# An antibody Fv against a Methylobacterium DUF6894 protein

We start with an antibody Fv lying across the strands, a helix and the adjoining loop of a DUF6894 domain-containing protein from Methylobacterium. Structures and binding effects here are a model's plausible guesses, not measurements.

Target: MPQRYFFRLVHAETVIEDPTGVVADDLDQALVEALAAIAELRTEGELPGDAGDWQLEIKDEAGILLSTLHLD

Starting design: VH: DVQLQESGPSLVKPSQTLSLTCSVTGDASKIKYISWIRKFPGNRLEYMGYVMKQGMIFYNPSLKSRISITRDTSKNQYYLDLNSVTTEDTATYYCANPLRGYWGQGTLVTVSA VL: DIVLTQSPATLSVTPGNSVSLSCRASQSISDYLHWYQQKSHESPRLLIKYASTLVSGIPSRFSGSGSGTDFTLSINSVETEDFGMYFCQQNYELPLTFGGGTKLEIK

Modelled complex:
Amino acid sequence: MPQRYFFRLVHAETVIEDPTGVVADDLDQALVEALAAIAELRTEGELPGDAGDWQLEIKDEAGILLSTLHLD
Amino acid sequence: DVQLQESGPSLVKPSQTLSLTCSVTGDASKIKYISWIRKFPGNRLEYMGYVMKQGMIFYNPSLKSRISITRDTSKNQYYLDLNSVTTEDTATYYCANPLRGYWGQGTLVTVSA
Amino acid sequence: DIVLTQSPATLSVTPGNSVSLSCRASQSISDYLHWYQQKSHESPRLLIKYASTLVSGIPSRFSGSGSGTDFTLSINSVETEDFGMYFCQQNYELPLTFGGGTKLEIK
Repeated sequence: MPQRYFFRLVHAETVIEDPTGVVADDLDQALVEALAAIAELRTEGELPGDAGDWQLEIKDEAGILLSTLHLD
Repeated sequence: DVQLQESGPSLVKPSQTLSLTCSVTGDASKIKYISWIRKFPGNRLEYMGYVMKQGMIFYNPSLKSRISITRDTSKNQYYLDLNSVTTEDTATYYCANPLRGYWGQGTLVTVSA
Repeated sequence: DIVLTQSPATLSVTPGNSVSLSCRASQSISDYLHWYQQKSHESPRLLIKYASTLVSGIPSRFSGSGSGTDFTLSINSVETEDFGMYFCQQNYELPLTFGGGTKLEIK
């Protein structure tokens, strides 16, 4: 069942987020899209990698946290 | 080849919203995101934030309550809104992909009564 | 925020001589330090990425060095078109920050 997922990258007090979200068939598809966006940010130098580990949070439309993934 | 160009009013009154547009022309497929950077009188540069074409955003915490960065992917345009401006927001505003070396020409915005 | 301190604020040089510009970070930033040139009424021009990588199309008289907290931009045999402002910028952590600049001017 497709639904809208909201992404948030967090490191300490720094936040990168997609408040519009993306429609995906399931959580696995939403994760794939989030990881693709993260890879773009790293390539562009806009996701600095050496200050510490980032966490990816994925929430549904109700604001329920569905997944947390630690990025290396 | 890619070109970035800022546009918008050059004069804004205090307490109003500063609104700028970054237009992307040429090979727009090379642009995955737009950052906004401003240069104050006295040559101090401040990184304001960015939005990805995909939709993810970052705002400098110093501006978080006042800043909004958006885009319209069908027009290859990116937008900066800065609310509740004061004379301290007078600066030259750039849209850029800094590490690709793509910078707009800059637009001076003066905040004055 | 990471503070980048550039010195000197102004550097006067006779064309043909060589100069070095300093950028010091308030904490270690590895090699996540970049250099820009900005002339009057122009947008910034990227010169050096990641401390020492010369950007394509930039003259080889420009070079960068350093790691950690201390970084140097060197210009061998300064030419008249090199006068202007020089900024360092870090992308070790967000928000990205710039140094205060060094003005390179004719002596």

Numbering runs sequentially along each chain. Heavy-chain CDR-H2 covers the target's strands and helix, heavy-chain Tyr33, Ser35, Tyr47 and Tyr50 hydrogen-bond to target Glu46, and light-chain CDR-L3 meets the loop around target Pro48. Each mutant is built on, and compared with, the best design so far: the incumbent.

## Heavy-chain tyrosine 50 to glycine, light-chain tyrosine 92 to phenylalanine

This pair severely compromises predicted affinity, and no reliable pose emerges. Heavy-chain Tyr50 packs against target Leu41 and Glu46 and hydrogen-bonds to the Glu46 backbone, whereas light-chain Tyr92 only grazes target Pro48 and Asp50. The glycine is the likelier culprit, though we cannot separate them.

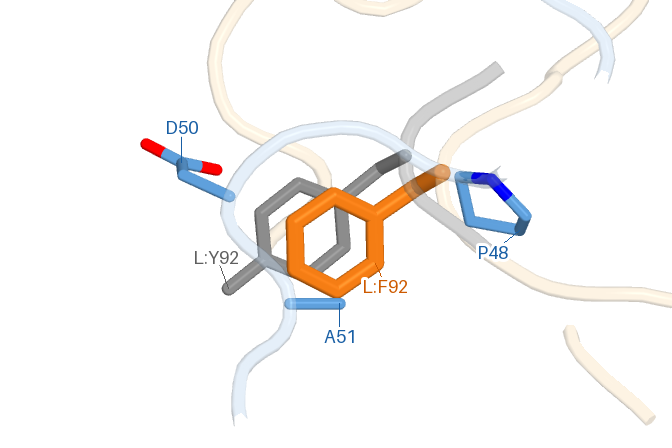
Light-chain tyrosine 92 (gray) to phenylalanine (orange), with target Pro48, Asp50 and Ala51 (blue). In every panel, a dashed line is a polar contact in that particular model; the description keeps to bonds found in a majority of the models.

## Heavy-chain isoleucine 57 to alanine

Predicted binding is worse than the incumbent's. Alanine keeps the backbone hydrogen bond to target Glu17 but loses the packing on target Pro19. Heavy-chain Met52 and Gln54 also lose contacts with target Glu40 and Asp18, respectively, suggesting that this side chain helps position CDR-H2.

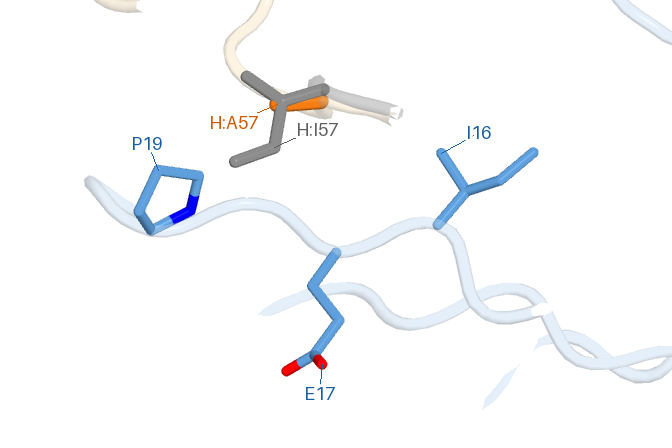
Heavy-chain isoleucine 57 to alanine, with target Ile16, Glu17 and Pro19.

## Heavy-chain methionine 56 to phenylalanine

This substitution is a predicted gain for binding. Methionine touches target Leu9, Ile16 and Glu17; phenylalanine adds Phe7, Asp18, Ala37, Ile38 and Leu41. The ring appears to fill a largely hydrophobic pocket between strands and helix. This mutant becomes the incumbent.

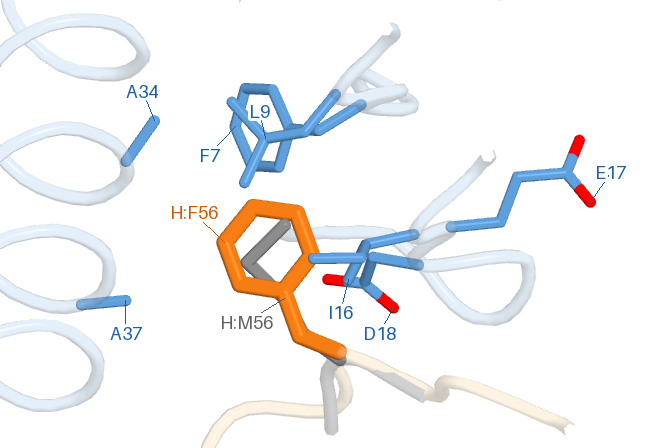
Heavy-chain methionine 56 to phenylalanine, with target residues including Phe7, Leu9, Ile16 and Ala37.

## Heavy-chain tyrosine 50 to asparagine

Asparagine sharply compromises predicted affinity, leaving no dependable pose. It can form hydrogen bonds, but probably lacks the reach and surface to replace tyrosine against target Leu41 and Glu46. That fits the earlier glycine result.

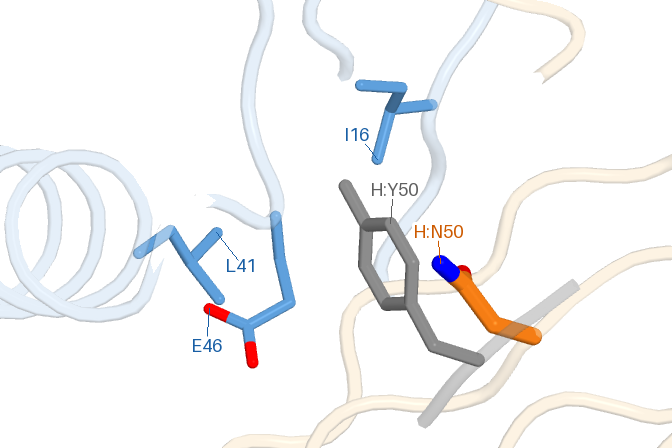
Heavy-chain tyrosine 50 to asparagine, with target Ile16, Leu41 and Glu46.

## Light-chain tyrosine 50 to leucine

Modelled binding is far worse than the incumbent's, and the complex cannot be placed confidently. This CDR-L2 tyrosine only brushes target Gly45, so its contacts do not explain the result.

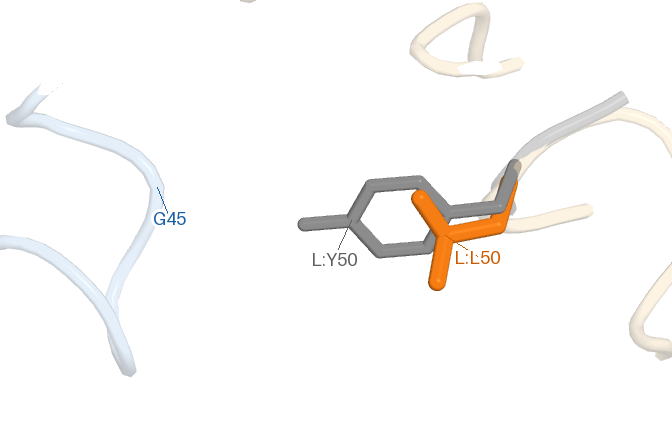
Light-chain tyrosine 50 to leucine, with target Gly45.

## Heavy-chain isoleucine 57 to tyrosine

This is a large predicted loss, with no convincing pose. Isoleucine sits beside target Pro19 while its backbone pairs with target Glu17, and a bulky ring may not fit that arrangement.

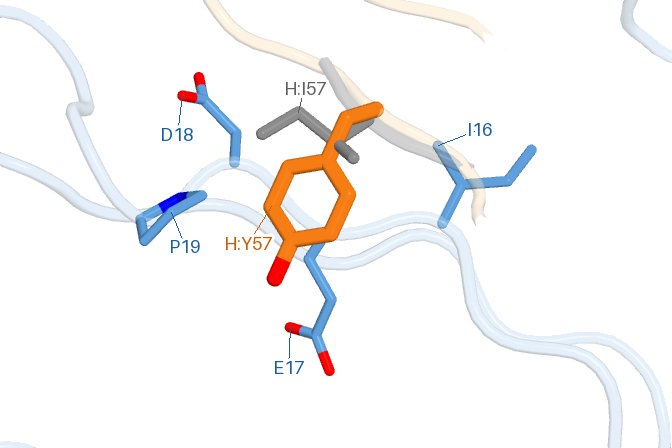
Heavy-chain isoleucine 57 to tyrosine, with target Ile16, Glu17, Asp18 and Pro19.

## Heavy-chain tyrosine 33 to threonine, methionine 52 to glutamine and isoleucine 57 to valine

Together, these boost predicted affinity. Heavy-chain Thr33 gives up tyrosine's hydrogen bond to target Glu46 but bonds to target Glu44 through both side chain and backbone. Heavy-chain Gln52 keeps methionine's packing on target Ala37 and Leu41 and hydrogen-bonds to Glu40. Heavy-chain Val57 retains the backbone bond to target Glu17 without packing on Pro19, so that packing looks dispensable here.

Heavy-chain Lys32 and Gln54 also gain hydrogen bonds, to target Glu44 and the Gly21 backbone respectively. Polar partners plausibly suit this acidic helix, but no single substitution can take the credit. We carry all three forward.

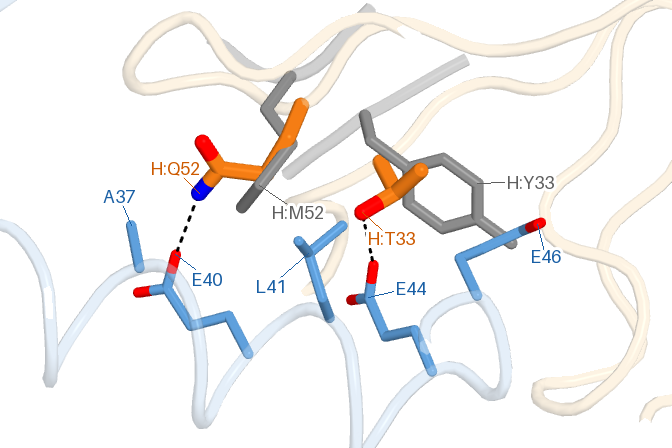
Heavy-chain methionine 52 to glutamine and tyrosine 33 to threonine, with target Ala37, Glu40, Leu41, Glu44 and Glu46.

## Heavy-chain threonine 33 to tyrosine and phenylalanine 56 to valine

Predicted binding falls far below the incumbent's, with no trustworthy pose. The pair removes threonine's hydroxyl from beside target Glu44 and the ring from the hydrophobic pocket. Tyrosine was tolerated at the start, so suspicion leans toward valine.

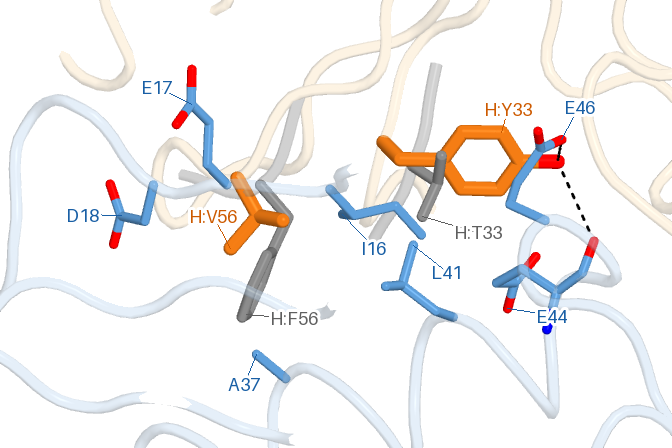
Heavy-chain phenylalanine 56 to valine and threonine 33 to tyrosine, with target residues including Ile16, Leu41, Glu44 and Glu46.

## Heavy-chain lysine 32 to phenylalanine and phenylalanine 56 to alanine

This pair is a major predicted loss, and the model finds no secure placement. Phenylalanine cannot replace the lysine's salt bridge to target Glu40, and alanine presumably leaves the pocket unfilled. Either could be responsible.

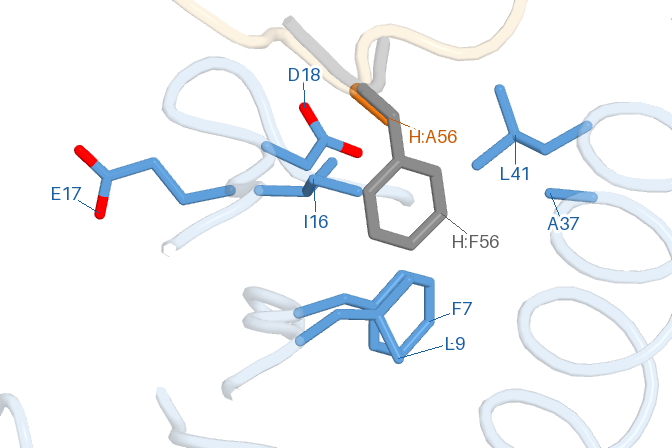
Heavy-chain phenylalanine 56 to alanine, with target residues including Phe7, Leu9, Ile16 and Leu41.

## Heavy-chain threonine 33 to leucine, light-chain glutamate 93 to glycine

These substitutions greatly compromise predicted affinity. Leucine packs against target Glu44 and Glu46, but threonine's hydrogen bonds to Glu44 disappear, as does the one from heavy-chain Lys32. Light-chain position 93 only skims target Pro48 either way. The lost bonds are a plausible cause, though glycine might also loosen CDR-L3.

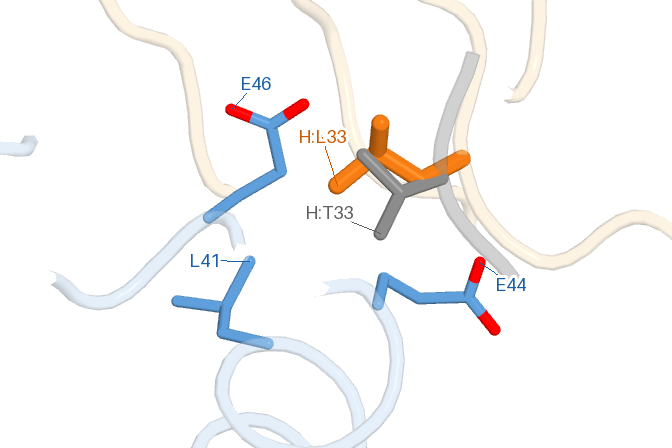
Heavy-chain threonine 33 to leucine, with target Leu41, Glu44 and Glu46.

## Heavy-chain serine 35 to alanine

Binding is expected to be worse than the incumbent's. Removing the hydroxyl removes a hydrogen bond to target Glu46, and light-chain Tyr32 also lets go of target Asp50. A new backbone bond between light-chain Tyr92 and target Gly49 apparently does not compensate.

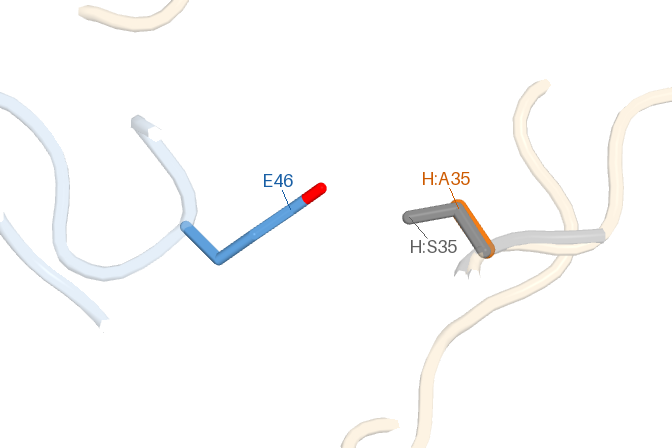
Heavy-chain serine 35 to alanine, with target Glu46.

## Heavy-chain phenylalanine 56 to tyrosine, light-chain tyrosine 32 to leucine

Here we see a large predicted loss. The new tyrosine touches the same target residues as phenylalanine, but brings a hydroxyl into mostly nonpolar surroundings. The leucine loses the packing and hydrogen bond with target Asp50 and hardly reaches Gly49. Either change could account for the cost.

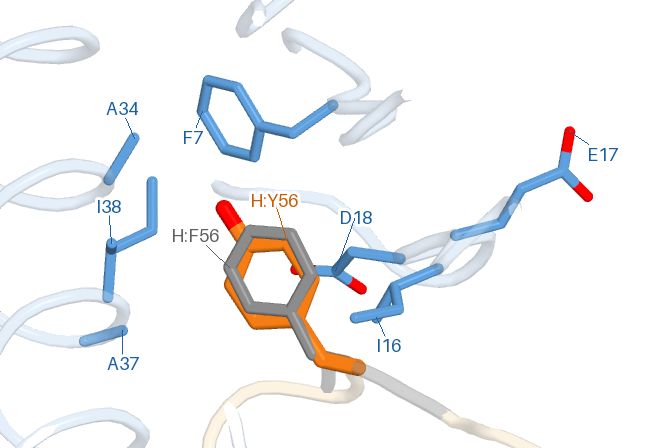
Heavy-chain phenylalanine 56 to tyrosine, with target residues including Phe7, Ile16, Ala37 and Ile38.

## Heavy-chain arginine 100 to serine, light-chain leucine 96 to phenylalanine

This combination boosts predicted affinity. Serine forfeits arginine's salt bridge to target Glu44 and makes no stable contact. Phenylalanine packs against target Glu46 and Pro48, where leucine only grazed the loop. Light-chain Tyr92 gains backbone bonds to target Gly49 and Asp50, while light-chain Tyr32 releases Asp50. A snugger loop may outweigh the lost salt bridge, but neither substitution is tested alone. Both join the incumbent.

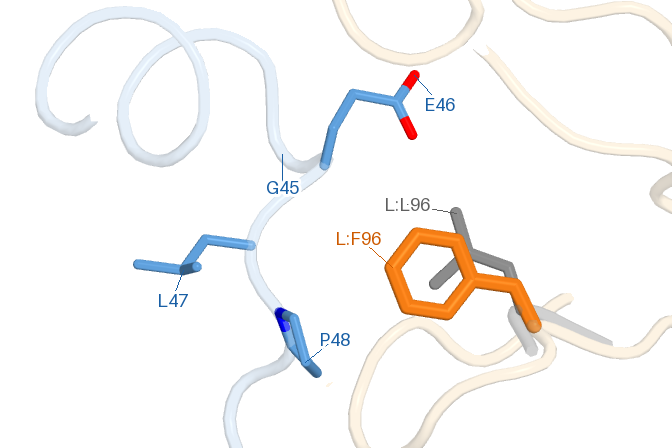
Light-chain leucine 96 to phenylalanine, with target Gly45, Glu46, Leu47 and Pro48.

## Heavy-chain phenylalanine 58 to tyrosine

Predicted binding is on par with the incumbent's. Phenylalanine by now only brushes target Thr14 and Val15; tyrosine packs against Ile16 with no clear benefit. We keep phenylalanine.

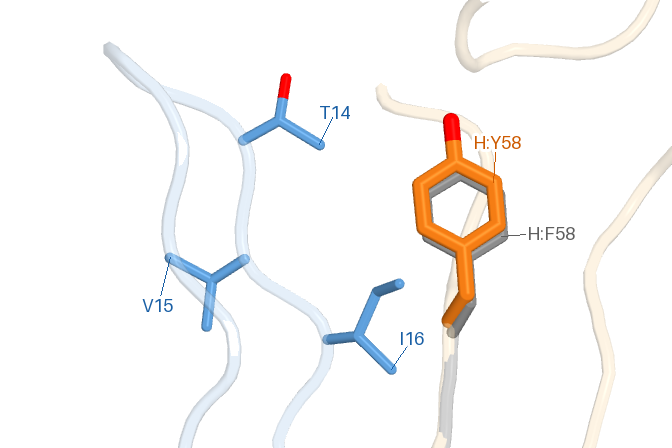
Heavy-chain phenylalanine 58 to tyrosine, with target Thr14, Val15 and Ile16.

## Heavy-chain threonine 33 to isoleucine, light-chain tyrosine 32 to tryptophan

This pair is a predicted loss. Isoleucine adds packing on target Leu41, but the hydrogen bonds from heavy-chain positions 32 and 33 to target Glu44 vanish, as with leucine. Tryptophan rests on target Gly49 just as tyrosine does. That points toward the isoleucine without proving it.

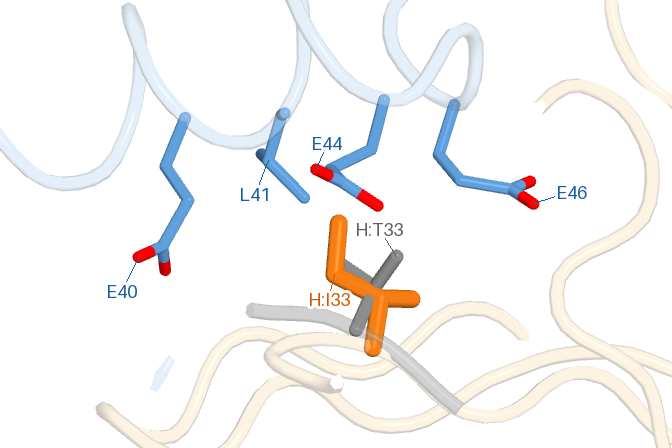
Heavy-chain threonine 33 to isoleucine, with target Glu40, Leu41, Glu44 and Glu46.

## What this target wants

The best design carries heavy-chain Thr33, Gln52, Phe56, Val57 and Ser100, plus light-chain Phe96. It is predicted to bind far better than the starting design, with a confidently modelled interface.

Final design: VH: DVQLQESGPSLVKPSQTLSLTCSVTGDASKIKTISWIRKFPGNRLEYMGYVQKQGFVFYNPSLKSRISITRDTSKNQYYLDLNSVTTEDTATYYCANPLSGYWGQGTLVTVSA VL: DIVLTQSPATLSVTPGNSVSLSCRASQSISDYLHWYQQKSHESPRLLIKYASTLVSGIPSRFSGSGSGTDFTLSINSVETEDFGMYFCQQNYELPFTFGGGTKLEIK

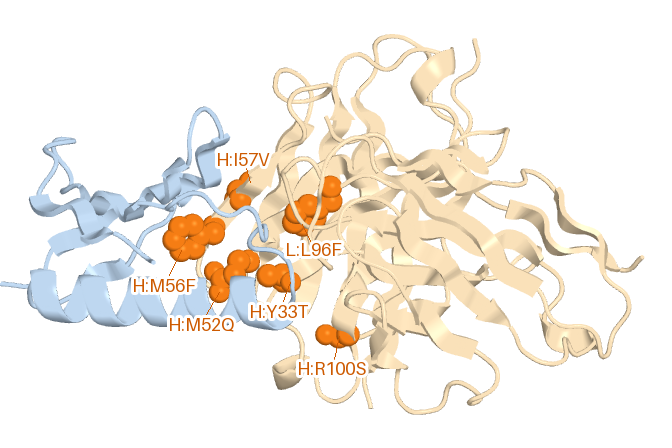
The final complex, with the target pale blue, the binder pale orange and side chains that differ from the start as orange spheres.

The predictions favor phenylalanine at heavy-chain 56, filling the pocket between the target's strands and helix. They favor hydroxyls around target Glu46, with heavy-chain Ser35 and Tyr50 each supported by a single substitution. Heavy-chain position 57 appears to want a medium, branched side chain beside its backbone bond to target Glu17.

On evidence from combined changes, they also favor polar partners for target Glu40 and Glu44, at heavy-chain 32, 33 and 52, and an aromatic at light-chain 96 against target Pro48. The salt bridge from heavy-chain 100 seems expendable in that setting.

The predictions discourage shrinking heavy-chain 50 or 56, putting alanine or tyrosine at heavy-chain 57, and trading hydrogen bonds to the target's glutamates for nonpolar packing. They also warn against replacing light-chain Tyr50 with leucine, however slight its contact looks.